Biochemist: The surface our nanobody covers is a largely helical patch of bacterial small ribosomal subunit protein uS9, mixing hydrophobic and charged side chains.

The target reads: MASRRPVYATGKRKEAVAKLWLIPGGTGKEDINGRGMLDYFGRESLIILIKQPLVAAELEGKFDIKANLLGGGKSGQAGALRLAIARALVKHNPELKPLMRQNGFLTRDAREVERKKYGQPKARKRFQFSKR

The starting binder reads: QVQLQESGGGLVQAGGSLRLSCAASGSLFRFNRMGWYRQAPGKEREFVAAIGVLGGTDYADSVKGRFTISRDNAKNTVYLQMNSLKPEDTAVYYCAVKDIVRGGKVYWGQGTQVTVSS

Structure prediction before any mutation:
Amino acid sequence: MASRRPVYATGKRKEAVAKLWLIPGGTGKEDINGRGMLDYFGRESLIILIKQPLVAAELEGKFDIKANLLGGGKSGQAGALRLAIARALVKHNPELKPLMRQNGFLTRDAREVERKKYGQPKARKRFQFSKR
Amino acid sequence: QVQLQESGGGLVQAGGSLRLSCAASGSLFRFNRMGWYRQAPGKEREFVAAIGVLGGTDYADSVKGRFTISRDNAKNTVYLQMNSLKPEDTAVYYCAVKDIVRGGKVYWGQGTQVTVSS
């Protein structure tokens, strides 16, 4: 009765989009656009960044990772993938949400905040909170 | 140039205690789960205990309650406190790390002998 259903999540950072399938009970297999993770990203620091949510949750090696990455550069894609992993972990075990938020793994980039600023009606910023 | 260096093995009577140490290079220690394995003569190497970066532990059923793994991040060192030792604990004990950067490539120390007499 092992659940091996992939947990799907997405992440975005700058121009980069990550589509992630996180597979519980894995042997640590990694498939990033058809390549190994270090082979694809080329830099150890990016691998460490990507796996931070797994390390924080003490779940290293407990999942297989399959991802399709689009857009942006390798650094942006690494950030997008980290966000996707954090989201997938929360989907898999909602008790992990405070840990992921506490470590900043669920925070969207400044572009998401900036988009809300430009696209949001001025009412919230120009509306004085009623002291009534 | 040693990546992992075990120490603390020796001869001990059944019921006794030993503390094993494994010093690791900072690059292997800092971001990785650290583990202990053992191999008795004529047997396959088997898992004993592991500790994650943030201190979460795993133990083989045969050692639960008797062995305690810990890590000292300032010293890049992992420890295995072995209590209530039994003759069947006799083995060469290896420190190991599965490197998350290199797809789980395993680095092994040279091992330290633990012999438990009856």

Structural biologist: Numbering runs sequentially along each chain, not by an antibody scheme. Every structure and binding effect here is computed, not measured.

Biochemist: How does p.Phe31Trp + p.Gly52Ser + p.Val101Phe + p.Gly103Ala in the binder change binding?

Structural biologist: It sharply erodes predicted binding. Originally, Phe31 rests on target Ile48, and Val101 on target Leu38, Glu44 and Ile48. The mutant has no reliable placement. Larger rings may crowd that patch, but no single mutation can be blamed.

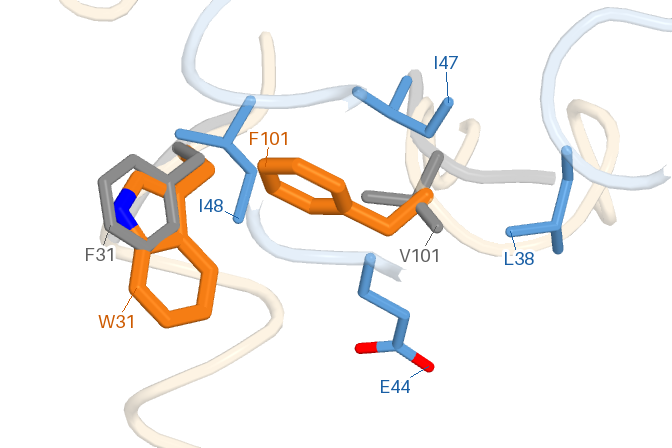
p.Val101Phe and p.Phe31Trp overlaid on the earlier pose near target Leu38, Glu44 and Ile48, with old side chains gray, new ones orange and target residues blue. Dashes in these pictures mark polar contacts in a single prediction; only those that persist from model to model count as bonds in the text.

Biochemist: Is p.Val53Ala + p.Leu54Arg + p.Lys98Arg + p.Lys105Glu an upgrade or a downgrade?

Structural biologist: A predicted upgrade, and it becomes the running best. The pose shifts. In CDR2, position 53 trades packing on target Val55 for a backbone hydrogen bond to target Glu60, while Arg54 keeps target Ala56 and adds Glu58, plausibly suiting that acidic neighbourhood. In CDR3, Arg98 gains a hydrogen bond to the target's Thr27 backbone, and position 105 still makes no lasting contact. Their contributions cannot be separated.

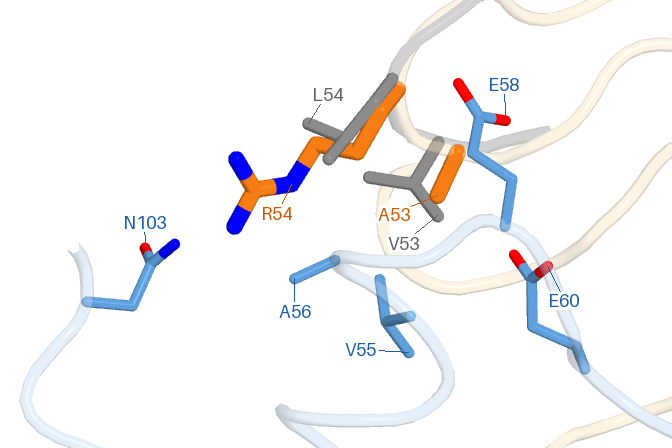
p.Leu54Arg and p.Val53Ala beside target Val55, Ala56, Glu58 and Glu60.

Biochemist: Does p.Met34Val + p.Ala53Val + p.Ile100Leu + p.Glu105Tyr outperform the running best?

Structural biologist: No, it is predicted to underperform badly, with no convincing docking. Binder positions 34 and 105 have no steady contacts to lose, but Ala53 bonds to target Glu60, and Ile100 lies against target Lys51 with a backbone hydrogen bond. Reshaping either might disturb those bonds.

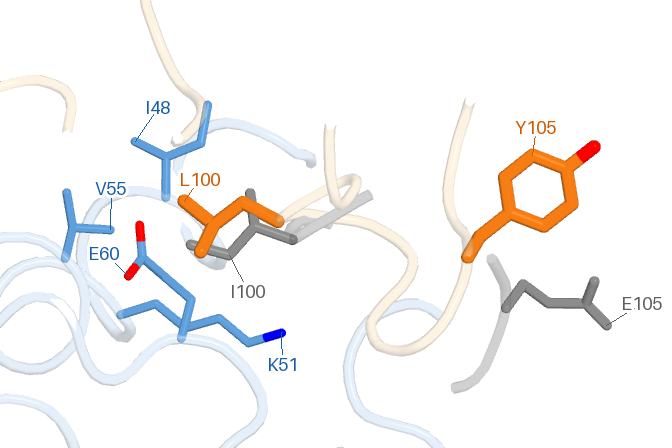
p.Ile100Leu and p.Glu105Tyr with target Ile48, Lys51, Val55 and Glu60.

Biochemist: Does p.Arg33Tyr + p.Gly52Asn + p.Ala53Asp + p.Arg54Tyr reduce the binder's hold?

Structural biologist: Yes, the modelled hold is greatly reduced, and no clear pose emerges. Arg33 had been touching target Glu60, and Arg54 target Glu58. Removing two positive charges and adding a negative one probably suits these glutamates poorly.

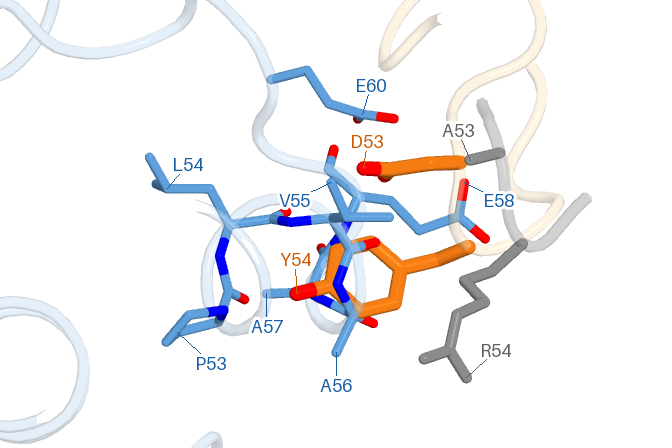
p.Arg54Tyr and p.Ala53Asp overlaid on the earlier pose near target Ala56, Glu58 and Glu60.

Biochemist: Would p.Gly52Leu + p.Gly56Asn + p.Ile100Val + p.Arg102Lys bind less well than the running best?

Structural biologist: Yes, far less well in the prediction, with its position uncertain. At stake are Gly56's backbone hydrogen bond to target Glu58, Ile100's grip on target Lys51 and Arg102's salt bridge to target Glu44. The glycine sites may lack room, or the shorter CDR3 side chains may lack reach.

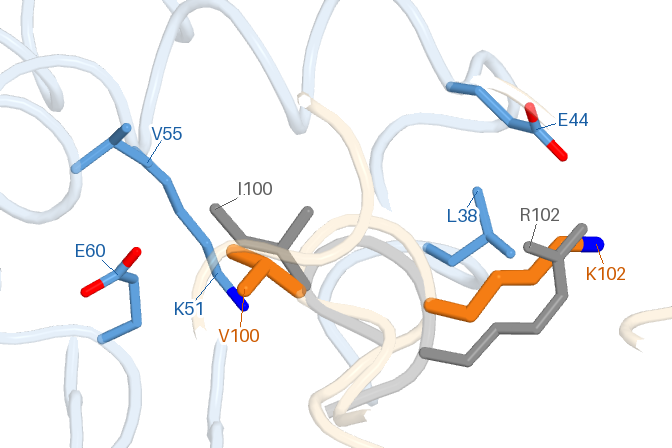
p.Ile100Val and p.Arg102Lys overlaid on the earlier pose near target Leu38, Glu44 and Lys51.

Biochemist: Briefly, what does p.Gly55Lys do to binding?

Structural biologist: It leaves predicted binding about as is, so Gly55 stays. Glycine and lysine both merely graze target Glu58, suggesting that a nearby positive charge adds little unless it actually pairs.

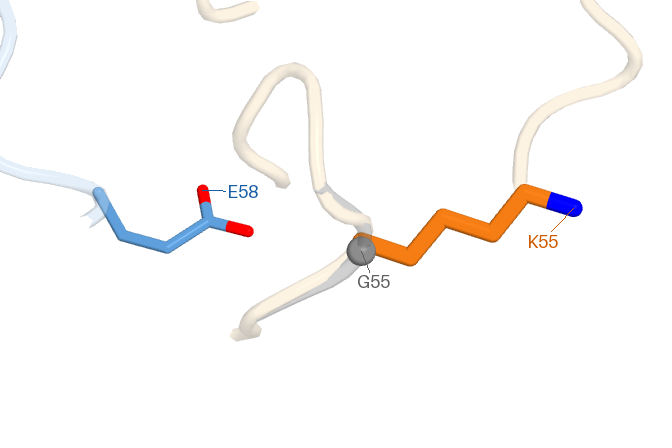
p.Gly55Lys beside target Glu58.

Biochemist: Is p.Phe31Ile an upgrade or a downgrade?

Structural biologist: A predicted downgrade. This CDR1 residue still meets target Ile48, but binder Arg98 loses its bond to the target's Thr27 backbone. The broader aromatic ring may seat the whole binder better.

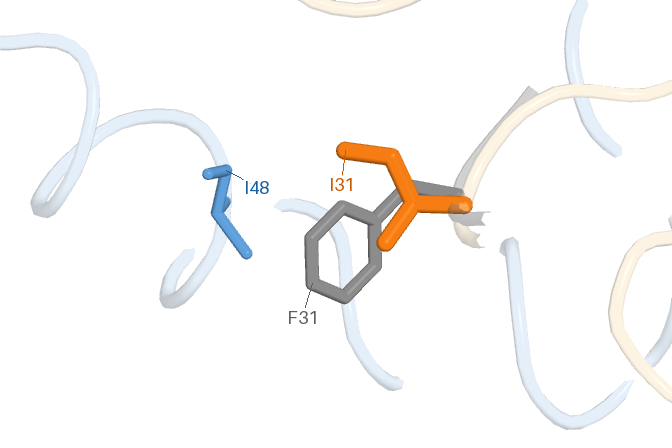
p.Phe31Ile beside target Ile48.

Biochemist: Is it fair to say p.Ala53Val + p.Arg98Lys + p.Ile100Leu + p.Glu105Tyr outperforms the running best?

Structural biologist: No, its computed binding falls far short, without a trustworthy pose. It alters the residues hydrogen-bonded to target Glu60, Thr27 and Lys51. Three mutations recur from an earlier losing design, which casts suspicion on that trio without singling one out.

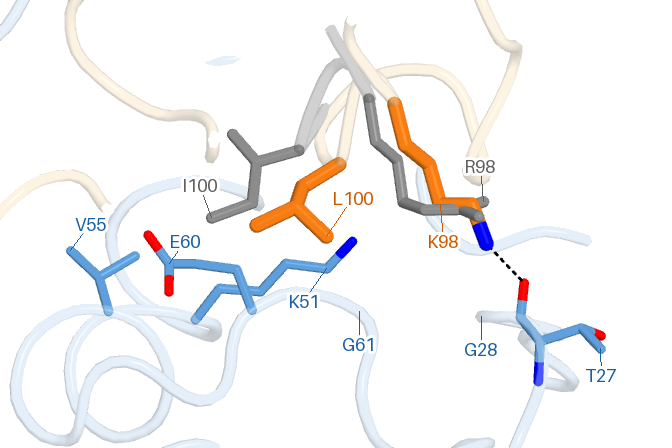
p.Ile100Leu and p.Arg98Lys with target Thr27, Lys51 and Glu60.

Biochemist: Does p.Phe31Ile + p.Gly52Tyr + p.Ala53Trp + p.Gly103Arg loosen the hold?

Structural biologist: Yes, the predicted hold is much weaker, with no settled binding mode. Gly52 had been skimming target Glu58 and Glu60, and Gly103 target Gly28, Glu30 and Lys51. Bulk at these sites and at Ala53 may push the surfaces apart, on top of the already unfavourable p.Phe31Ile.

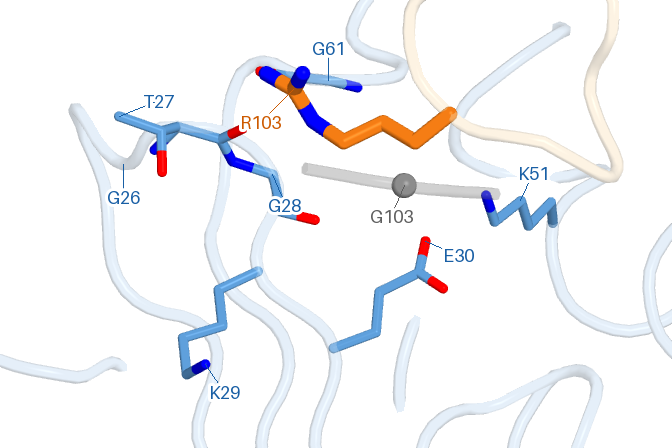
p.Gly103Arg among target Gly28, Glu30 and Lys51.

Biochemist: Would p.Gly104Asn bind less well?

Structural biologist: No, it is predicted to bind far better and becomes the running best. The CDR3 glycine only brushes target Thr27 and Gly28. Asparagine hydrogen-bonds to the target's Gly28 backbone and Glu30 and rests on its Gly61, so the amide probably anchors this polar edge. The pose shifts, and binder Arg98 exchanges its bond to target Thr27 for packing against Glu60.

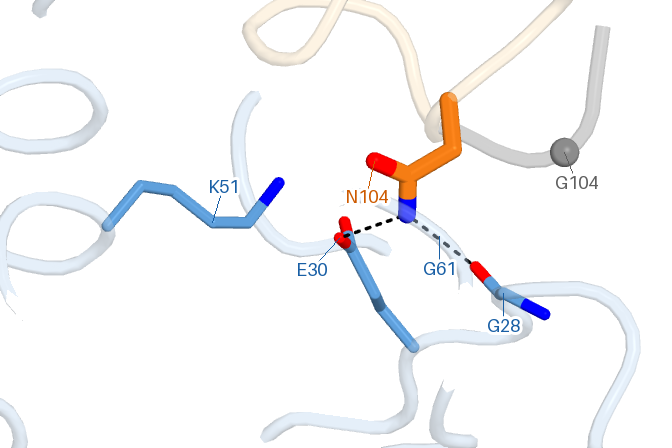
p.Gly104Asn near target Gly28, Glu30 and Gly61, with the old binder overlaid on the new pose.

Biochemist: How does p.Asn104Leu change binding?

Structural biologist: It severely erodes predicted binding, leaving no dependable pose. Leucine is similar in size, but its side chain cannot hydrogen-bond to target Gly28 or Glu30, so polarity appears to matter more than filling space.

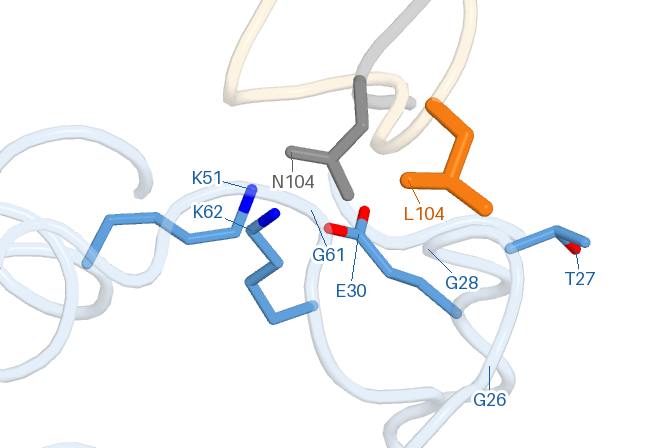
p.Asn104Leu overlaid on the earlier pose near target Gly28, Glu30 and Gly61.

Biochemist: Is p.Met34Phe + p.Ala53Val + p.Arg98Lys + p.Asn104Gly a step up or down?

Structural biologist: A large predicted step down. Val53 sits more firmly on target Val55, but Gly104 loses the asparagine's contacts, and Phe34 adds none. Binder positions 33, 98 and 100 all come off target Glu60, and binder Arg54 loses a hydrogen bond to target Asn103. Removing Asn104 probably contributes, given its effect alone.

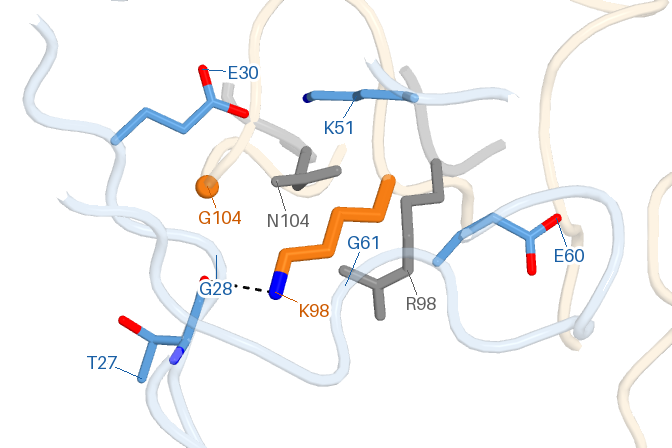
p.Asn104Gly and p.Arg98Lys with target Gly28, Glu30, Glu60 and Gly61.

Biochemist: Does p.Val101Glu outperform the running best?

Structural biologist: No, it is expected to underperform by a wide margin and cannot be placed reliably. Valine nestles among target Leu38, Glu44, Ile47 and Ile48. Glutamate would presumably bury a charge in this mostly greasy patch, next to another acid.

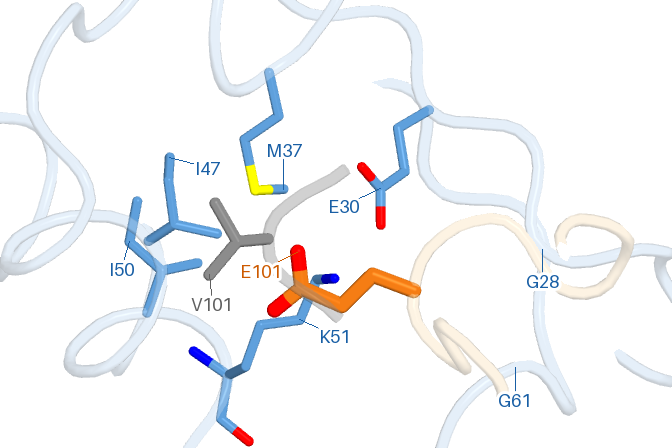
p.Val101Glu overlaid on the earlier pose with target Met37, Ile47, Ile50 and Lys51.

Biochemist: Does p.Phe31Ser weaken the hold?

Structural biologist: Yes, the computed hold drops steeply. Where phenylalanine leans on target Ile48, serine scarcely reaches it or target Val55. With isoleucine's milder loss, this suggests a need for a large hydrophobic face.

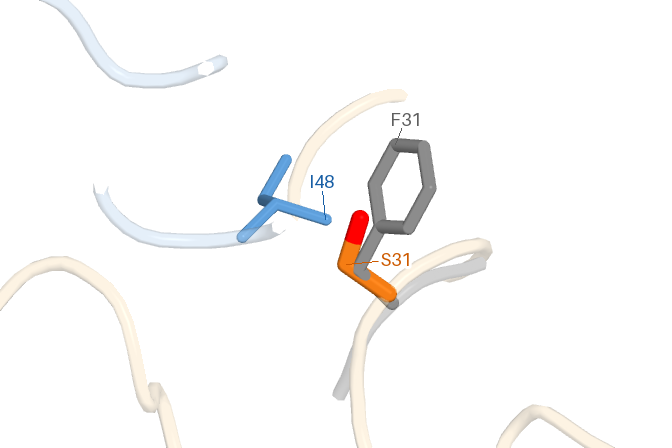
p.Phe31Ser beside target Ile48.

Biochemist: Would p.Arg102Leu bind less well than the running best?

Structural biologist: Yes, much less well as modelled, with no well-defined complex. Leucine cannot replace arginine's salt bridge to target Glu44, which likely explains the loss.

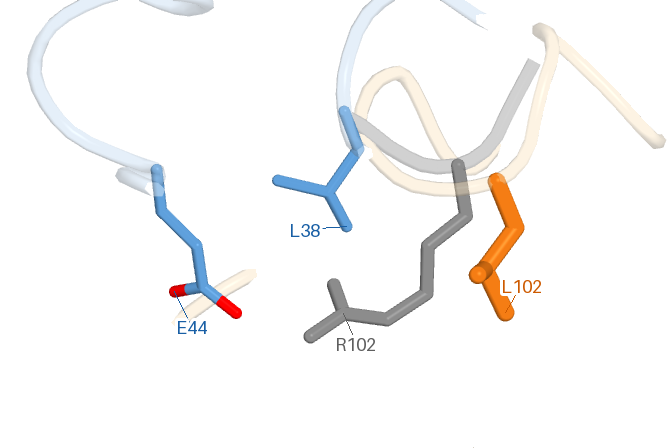
p.Arg102Leu overlaid on the earlier pose near target Leu38 and Glu44.

Biochemist: Which design is best overall?

Structural biologist: The one carrying p.Val53Ala + p.Leu54Arg + p.Lys98Arg + p.Gly104Asn + p.Lys105Glu. It is predicted to bind far better than the start, with a confidently modelled interface.

Its sequence is: QVQLQESGGGLVQAGGSLRLSCAASGSLFRFNRMGWYRQAPGKEREFVAAIGARGGTDYADSVKGRFTISRDNAKNTVYLQMNSLKPEDTAVYYCAVRDIVRGNEVYWGQGTQVTVSS

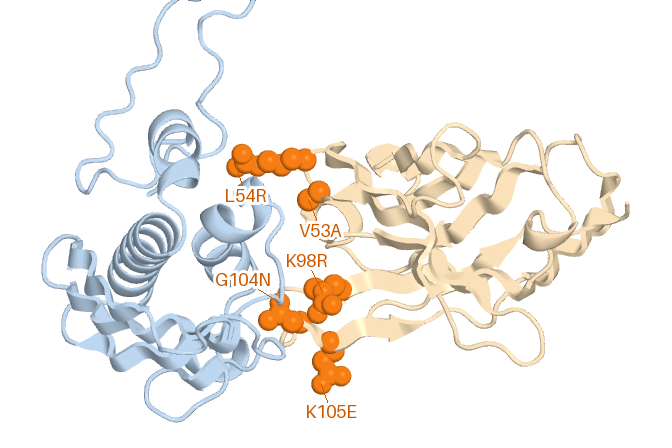
The final complex, with the target pale blue, the binder pale orange and side chains that differ from the start as orange spheres.

Biochemist: What does this target want from a binder?

Structural biologist: The predictions favour an aromatic Phe31 and a hydrophobic Val101 on the target's Ile48 patch, Arg102 paired with target Glu44, and Asn104 hydrogen-bonding to target Gly28 and Glu30. Single mutations support each. Less certainly, since they change only in groups, the predictions favour Ile100 against target Lys51 and binder arginines 33, 54 and 98 along the target's acidic stretch from Ala56 to Glu60, where Arg33 forms a salt bridge with target Glu58. They argue against shrinking binder position 31, putting an acid at 101, replacing 102 or 104 with leucine and, more tentatively, enlarging Gly52 or Gly103.